# A nanobody against a DUF3783 domain protein

The surface this nanobody covered was a patchwork of short helices and loops, with hydrophobic side chains lying among charged ones. It belonged to a DUF3783 domain-containing protein from Eubacteriales. All structures and outcomes here were computed, and none was measured in an experiment.

Target sequence: MRETLLLYNINDRKTRSVIQLTAVQMKIRVRIVSPSQYHMPLGLLAFGKEEDQKEYLTEAPAEFEDAMLVFAGLSVGRLNAFLSQMAKKRVPQIDLKASLTEHNAVWDSVTLHDELVKEHASMHGDGPAASEEDTARETGTNPR

Starting nanobody: EVQLVESGGGLVQAGGSLRLSCVASGITISSRMMAWYRQPPGNERDWVATIYYDLTFYADSVKGRFTVSRDNAKNTLYLQMNSLEPEDTATYYCWDYKKKIWGQGTLVTVSS

Predicted complex (target, then binder):
Amino acid sequence: MRETLLLYNINDRKTRSVIQLTAVQMKIRVRIVSPSQYHMPLGLLAFGKEEDQKEYLTEAPAEFEDAMLVFAGLSVGRLNAFLSQMAKKRVPQIDLKASLTEHNAVWDSVTLHDELVKEHASMHGDGPAASEEDTARETGTNPR
Amino acid sequence: EVQLVESGGGLVQAGGSLRLSCVASGITISSRMMAWYRQPPGNERDWVATIYYDLTFYADSVKGRFTVSRDNAKNTLYLQMNSLEPEDTATYYCWDYKKKIWGQGTLVTVSS
Repeated sequence: MRETLLLYNINDRKTRSVIQLTAVQMKIRVRIVSPSQYHMPLGLLAFGKEEDQKEYLTEAPAEFEDAMLVFAGLSVGRLNAFLSQMAKKRVPQIDLKASLTEHNAVWDSVTLHDELVKEHASMHGDGPAASEEDTARETGTNPR
Repeated sequence: EVQLVESGGGLVQAGGSLRLSCVASGITISSRMMAWYRQPPGNERDWVATIYYDLTFYADSVKGRFTVSRDNAKNTLYLQMNSLEPEDTATYYCWDYKKKIWGQGTLVTVSS
């Protein structure tokens, strides 16, 4: 599977450019996710052909506006290397981060966002970011 | 209109095998992300397996025992279930992620 980074709501242009450049340098494909794609399965967003994705677009308002990163097809070592590069380049911390798993690949972005918000809140009131968590947590059931 | 029709369920002994089919009409499954879910008696539906082209994903509880596949010419999704356990007893449904529709389900009962 091709290494892919899904980018949600990175509104600062400098931050977005540094993230995109870092991904390109590491040969990671970047896909920027818009609200019209939030109800599409994450596996389709990460690995699906763009022409197939057209059939899943919706006319929906943004259900969330938080910055979020989803890493698909990266090993733990590749993920850590990418995060180290972001820290070295002084990218502001992005609290909502997840790795795509077989279990969450069937979720949509709204479901993932809600689970990450719950996990972030439960891990700390003000503690370390979710980037430390084992994203192999498959806490969700089917999105229905 | 769009329909998904599951079949192939039945009563089987533990350790046995069964192959489920889901025939789709009104949609073409070849470019779609499709899934199998199951609902054990008195419980919520649980995800089982998903397929998109050659990409397949499996729940941990079925990995290594179940195989999802499809025949695009027959517009049919399959679930090959091997080494069945009593915990696999459920009504099995196919699911289309785009239309977000279920079939009617097919019952699998695995006896001890």

Numbering runs sequentially along each chain and follows no antibody scheme. Every change was made in the nanobody, and each variant was compared with the baseline, the best design up to that point.

## 1. Y52W+Y97H

In CDR2, Y52 lay against the target's L44, G48 and D52, hydrogen bonding to D52 and the K49 backbone. In CDR3, Y97 touched target P41 and V106. The variant was predicted to bind far worse. It could not be placed reliably, and either the larger ring at 52 or the more polar one at 97 may have been responsible.

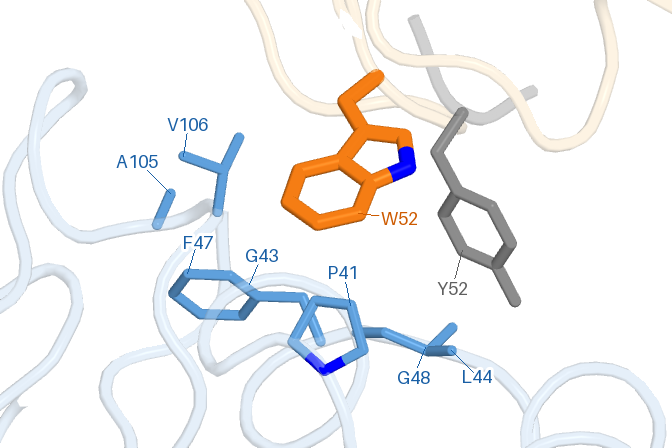
Y52W, with the old side chain in gray, the new one in orange, and target residues including L44, F47 and G48 in blue. Only one of the repeated predictions is pictured each time, with dashes for its possible hydrogen bonds; the text goes by what most predictions agree on, which may be fewer bonds.

## 2. Y52R

Arginine alone replaced the tyrosine bonded to target K49 and D52. Predicted binding was much worse, with no trustworthy pose. A positive charge might seem a natural partner for aspartate, but a flexible chain probably could not reproduce the ring's fit against L44 and G48.

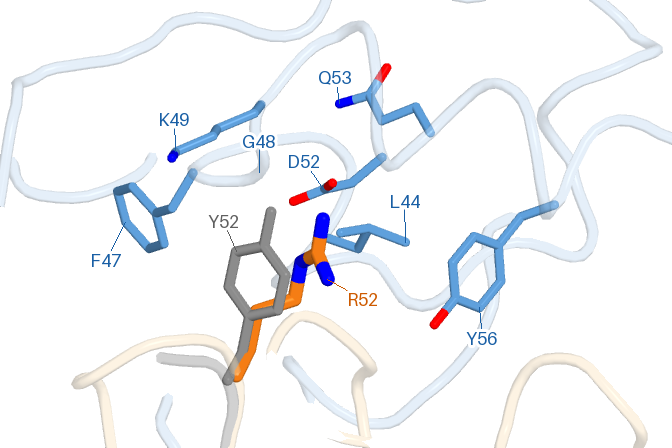
Y52R overlaid on the earlier pose, near target L44, K49 and D52.

## 3. F57H

F57, in CDR2, rested against the target's E102 and A105. With histidine there, the nanobody was predicted to bind far worse, and its position became uncertain. The smaller, more polar ring may have covered this patch poorly.

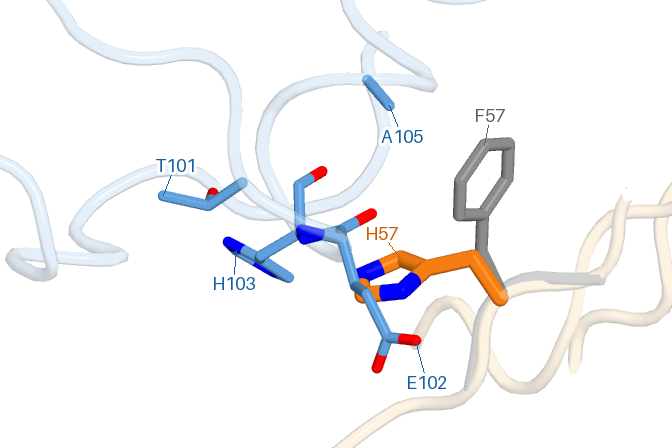
F57H superimposed on the earlier pose, beside target E102, H103 and A105.

## 4. Y53W+Y58F

Both changes fell in CDR2. Y53 touched target K49 and hydrogen bonded to target D52, while Y58 only grazed target E102. The pair was predicted to bind much worse and gave no dependable complex. Losing the hydroxyl near D52 was a plausible cause, though neither change was tested alone.

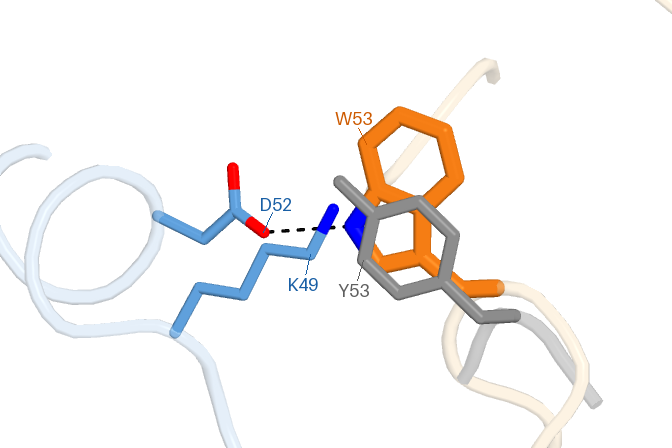
Y53W beside target K49 and D52.

## 5. K100V

K100, in CDR3, just brushed the target's H39. Predicted binding stayed about the same, and the starting design remained the baseline. Valine found no lasting partner, while elsewhere nanobody R32 formed a salt bridge with target E55. The lysine had apparently contributed little.

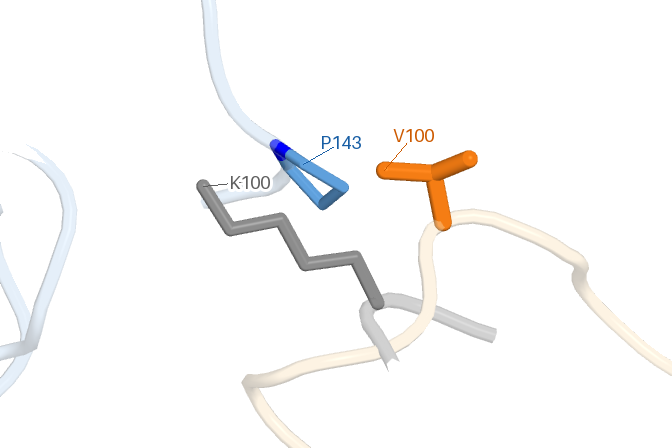
K100V near target P143, with the old binder laid onto the new pose.

## 6. Y52F

This change removed only the hydroxyl from the ring lying against target L44 and G48. The variant was predicted to bind far worse. No reliable pose emerged, which suggested that the ring was not enough. Phenylalanine cannot make tyrosine's side-chain hydrogen bonds, and those to target D52 and the K49 backbone probably anchored the loop.

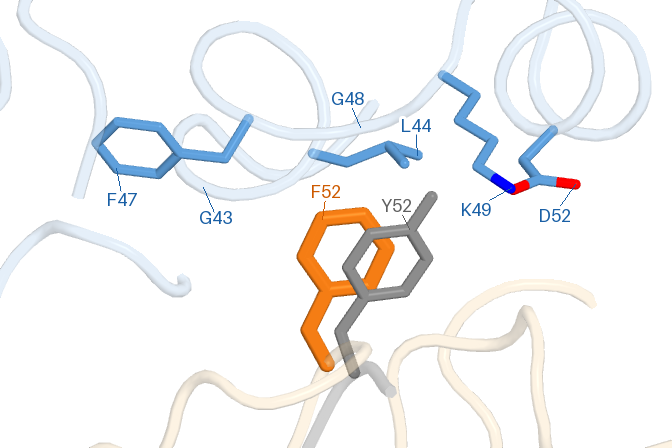
Y52F among target L44, G48, K49 and D52.

## 7. L55M

L55, in CDR2, sat against the target's M1 and F47. The methionine variant was predicted to bind better and became the baseline. M55 kept the same partners, and elsewhere nanobody M33, W47 and Y97 each lost some contact. The contacts did not explain the gain, though an unbranched, flexible chain may have settled more easily onto this hydrophobic patch.

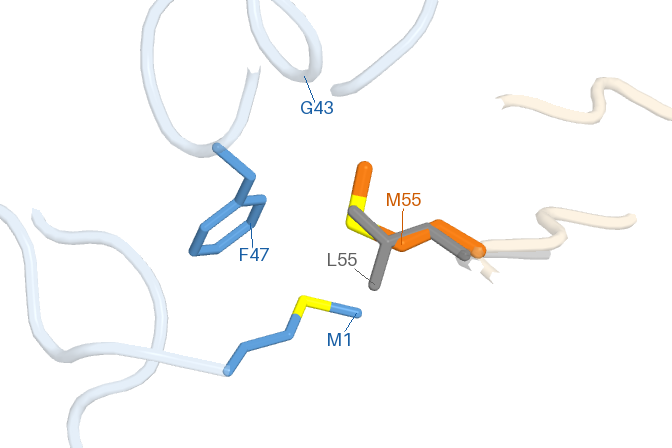
L55M near target M1, G43 and F47.

## 8. Y52S

On the M55 baseline, serine replaced the tyrosine that reached target L44, G48, K49 and D52. Binding was predicted to be far worse, and the complex could not be modelled with confidence. Serine kept a hydroxyl, but probably held it too close to the backbone to reach the same partners, and it offered no ring.

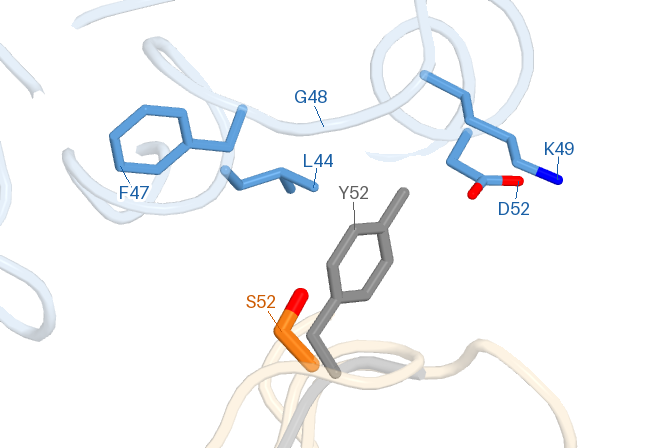
Y52S overlaid on the earlier pose, with target L44, G48, K49 and D52.

## 9. M33Y+Y52W

M33, in CDR1, touched target P41 and L44, and its backbone hydrogen bonded to target Y56. Y52 shared L44 and bonded to target K49 and D52. This variant was predicted to bind much worse, with no credible placement. Since every earlier replacement of Y52 had fared badly, the result said little about tyrosine at 33.

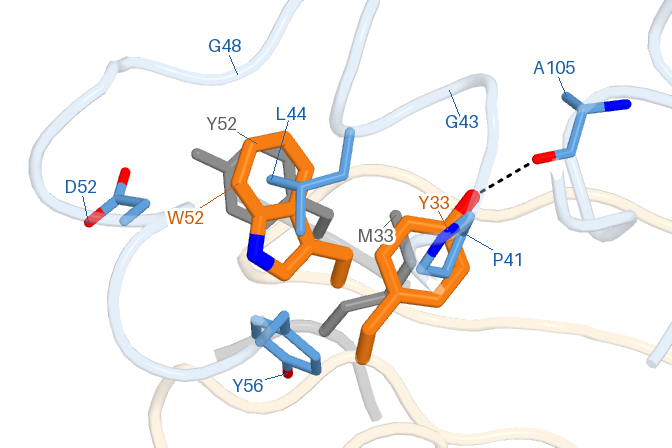
M33Y+Y52W near target P41, L44, D52 and Y56.

## 10. R32Y+Y97I

R32, in CDR1, made only glancing contact with target Y56, and Y97 rested on target P41. Together the changes were predicted to make binding far worse. The pose was uncertain, so losing the charge at 32 and losing the ring at 97 both remained possible causes.

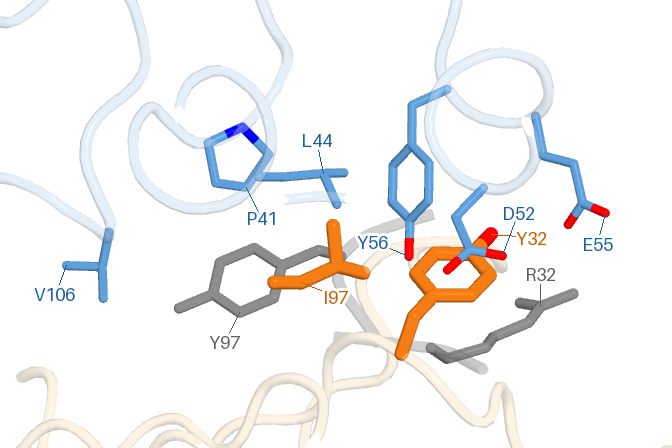
R32Y+Y97I laid onto the earlier pose, near target P41, E55, Y56 and V106.

## 11. F57Y

This change added a hydroxyl to the ring beside target E102 and A105. The variant was predicted to bind worse. Y57 touched the same residues but gained no hydrogen bond. Taken with the histidine result, this suggested that the site preferred a wholly nonpolar ring.

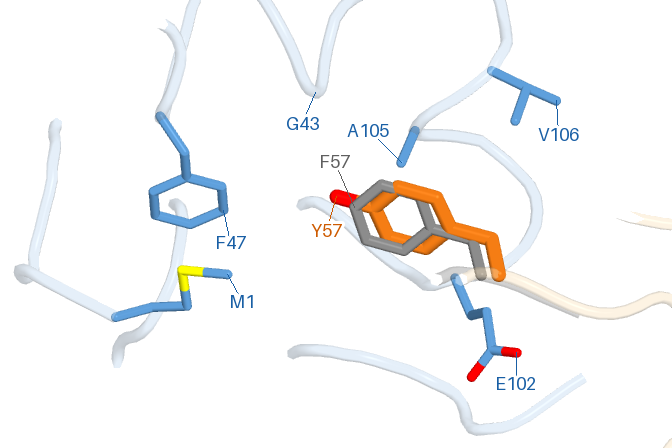
F57Y near target M1, F47, E102 and A105.

## 12. T50I+K98Y

T50, in CDR2, touched target V106. K98, in CDR3, lay along target E55 and Y56 and formed a salt bridge with E55. Predicted binding was far worse, and no convincing pose was found. Tyrosine could not keep the salt bridge, and isoleucine may have crowded V106, but the effects could not be separated.

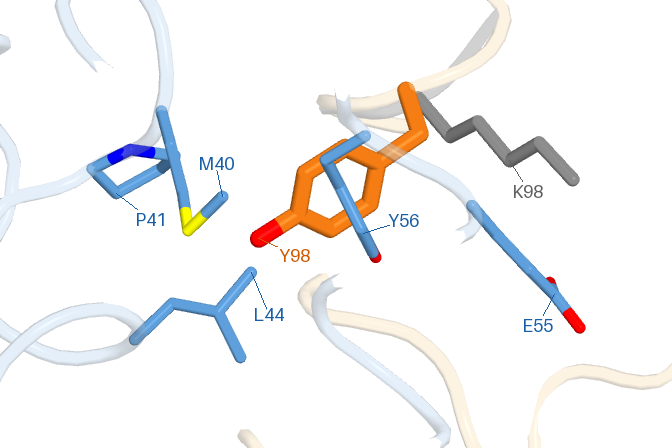
K98Y superimposed on the earlier pose, near target E55 and Y56.

## 13. M33F+K100R

M33 lay against target P41 and L44, with a backbone hydrogen bond to Y56, and K100 skimmed target H39. The pair was predicted to bind far better, and both changes entered the baseline.

F33 kept methionine's contacts and also reached target G43, while R100 hydrogen bonded to the H39 backbone. Nanobody W47 and Y97 regained target E102 and V106, respectively. A broad ring may have filled the hydrophobic patch more fully, and arginine offered longer reach, but neither change could be credited alone.

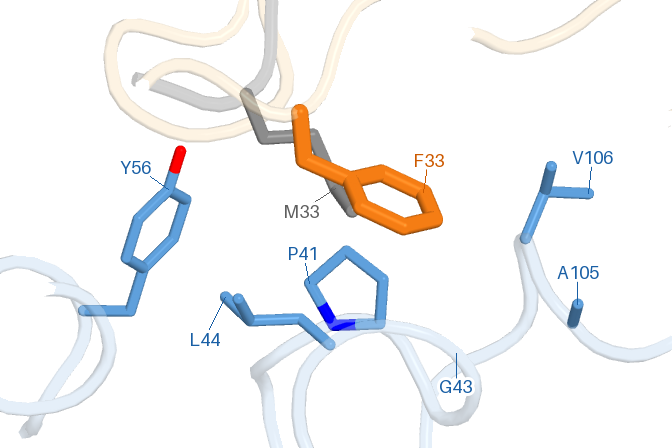
M33F among target P41, G43, L44 and Y56.

## 14. R32K

Lysine kept the positive charge of R32, which only lightly touched target Y56. The variant was predicted to bind far worse. K32 formed a salt bridge with target E55, while nanobody K98 traded its own bridge for a hydrogen bond to the E55 backbone. Nanobody Y37 also reached target P143. These shifts did not explain so large a drop, and a new salt bridge was evidently no guarantee of improvement.

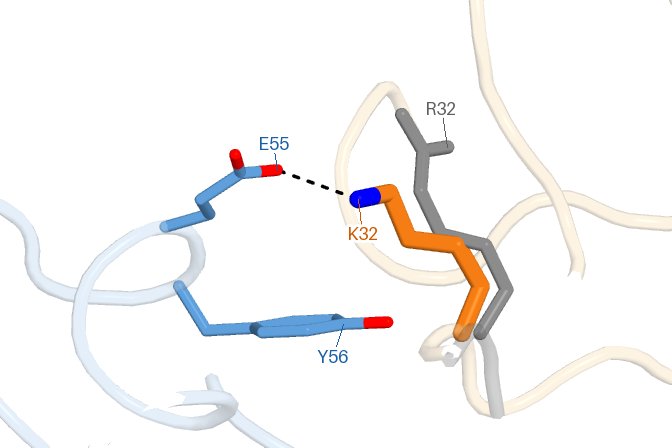
R32K beside target E55 and Y56.

## 15. Y97F

Y97 touched target P41 and V106, with no hydrogen bond to the target. With phenylalanine, the nanobody was predicted to bind better, and this became the baseline. F97 kept both partners and added target N142, while nanobody Y37 reached target R144. The hydroxyl had probably been a poor match for nonpolar neighbors, unlike the bonded hydroxyl of Y52.

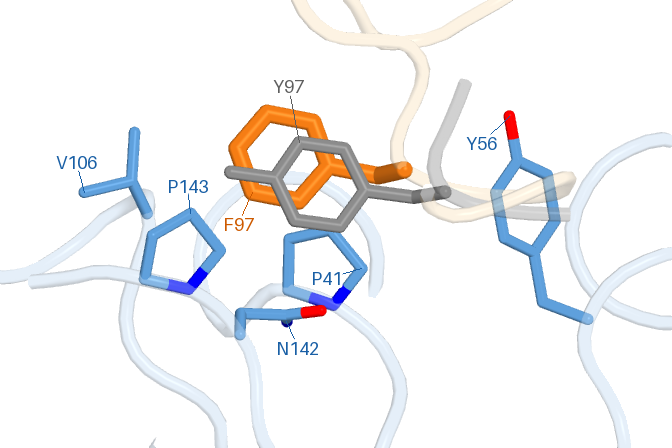
Y97F near target P41, V106 and N142.

## 16. R100I

In this baseline, R100 lay against target G140 and hydrogen bonded to N142 and the backbones of G140 and T141. The isoleucine variant was predicted to bind worse. I100 had no stable partner, nanobody Y37 lost target R144, and the salt bridge to target E55 passed from K98 to R32. The hold on the target's C-terminal tail may have loosened.

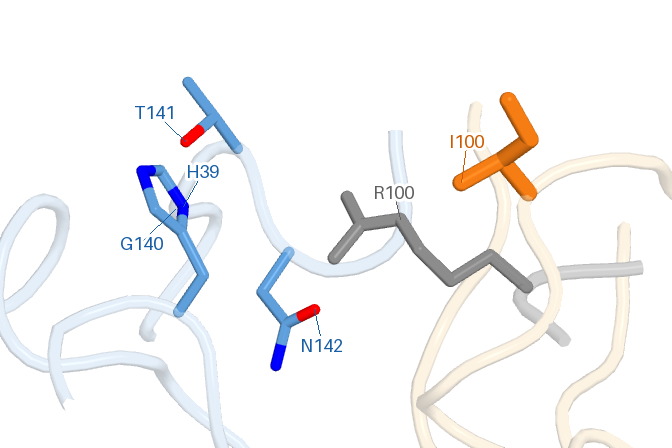
R100I near target G140, T141 and N142.

## 17. R100Y

Tyrosine replaced the same arginine, with its bonds to target G140, T141 and N142. Binding was predicted to be about the same, so the baseline kept R100. Y100 made no persistent contact, and K98 exchanged its salt bridge with target E55 for a backbone hydrogen bond. Arginine's bonds therefore seemed dispensable, and the contacts left unclear why tyrosine fared better than isoleucine.

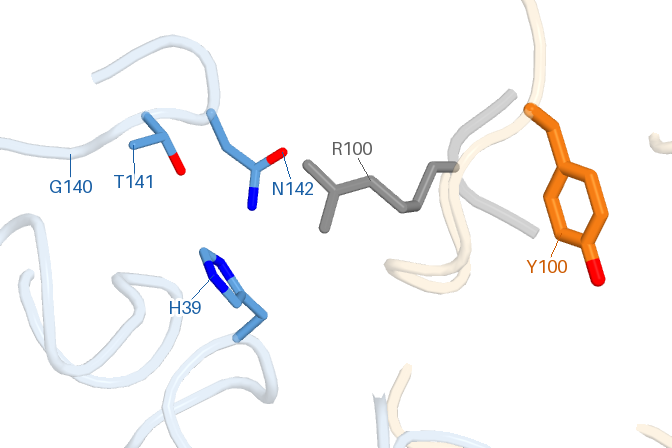
R100Y near target G140, T141 and N142.

## What this target wants

The best design carried M33F+L55M+Y97F+K100R. It had a confidently modelled interface and was predicted to bind far better than the starting nanobody.

Final sequence: EVQLVESGGGLVQAGGSLRLSCVASGITISSRFMAWYRQPPGNERDWVATIYYDMTFYADSVKGRFTVSRDNAKNTLYLQMNSLEPEDTATYYCWDFKKRIWGQGTLVTVSS

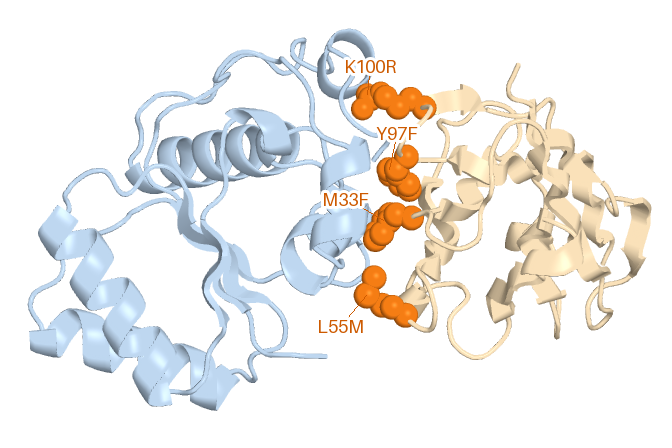
The final complex, with the target in pale blue, the nanobody in pale orange and the changed side chains as orange spheres.

The predictions favored tyrosine at nanobody position 52, with its ring against target L44 and G48 and its hydroxyl available for D52 and the K49 backbone. Around it they favored nonpolar side chains: F33 against target P41, G43 and L44, M55 against M1 and F47, F57 against E102 and A105, and F97 against P41 and V106. F33 was only ever introduced together with R100.

Nanobody Y53 and K98 supplied polar contacts to target D52 and E55, and were replaced only in pairs that fared badly. Framework W47 and K63 met the target around E102 but went untested. Position 100 was more forgiving, with arginine and tyrosine about equal and isoleucine behind.

The predictions argued against replacing Y52, putting polar rings at 57, keeping the hydroxyl at 97, or swapping R32 for lysine. On this surface, a hydroxyl appeared to help where it had a hydrogen-bonding partner, and a plain hydrophobic ring did better at the positions where it had none.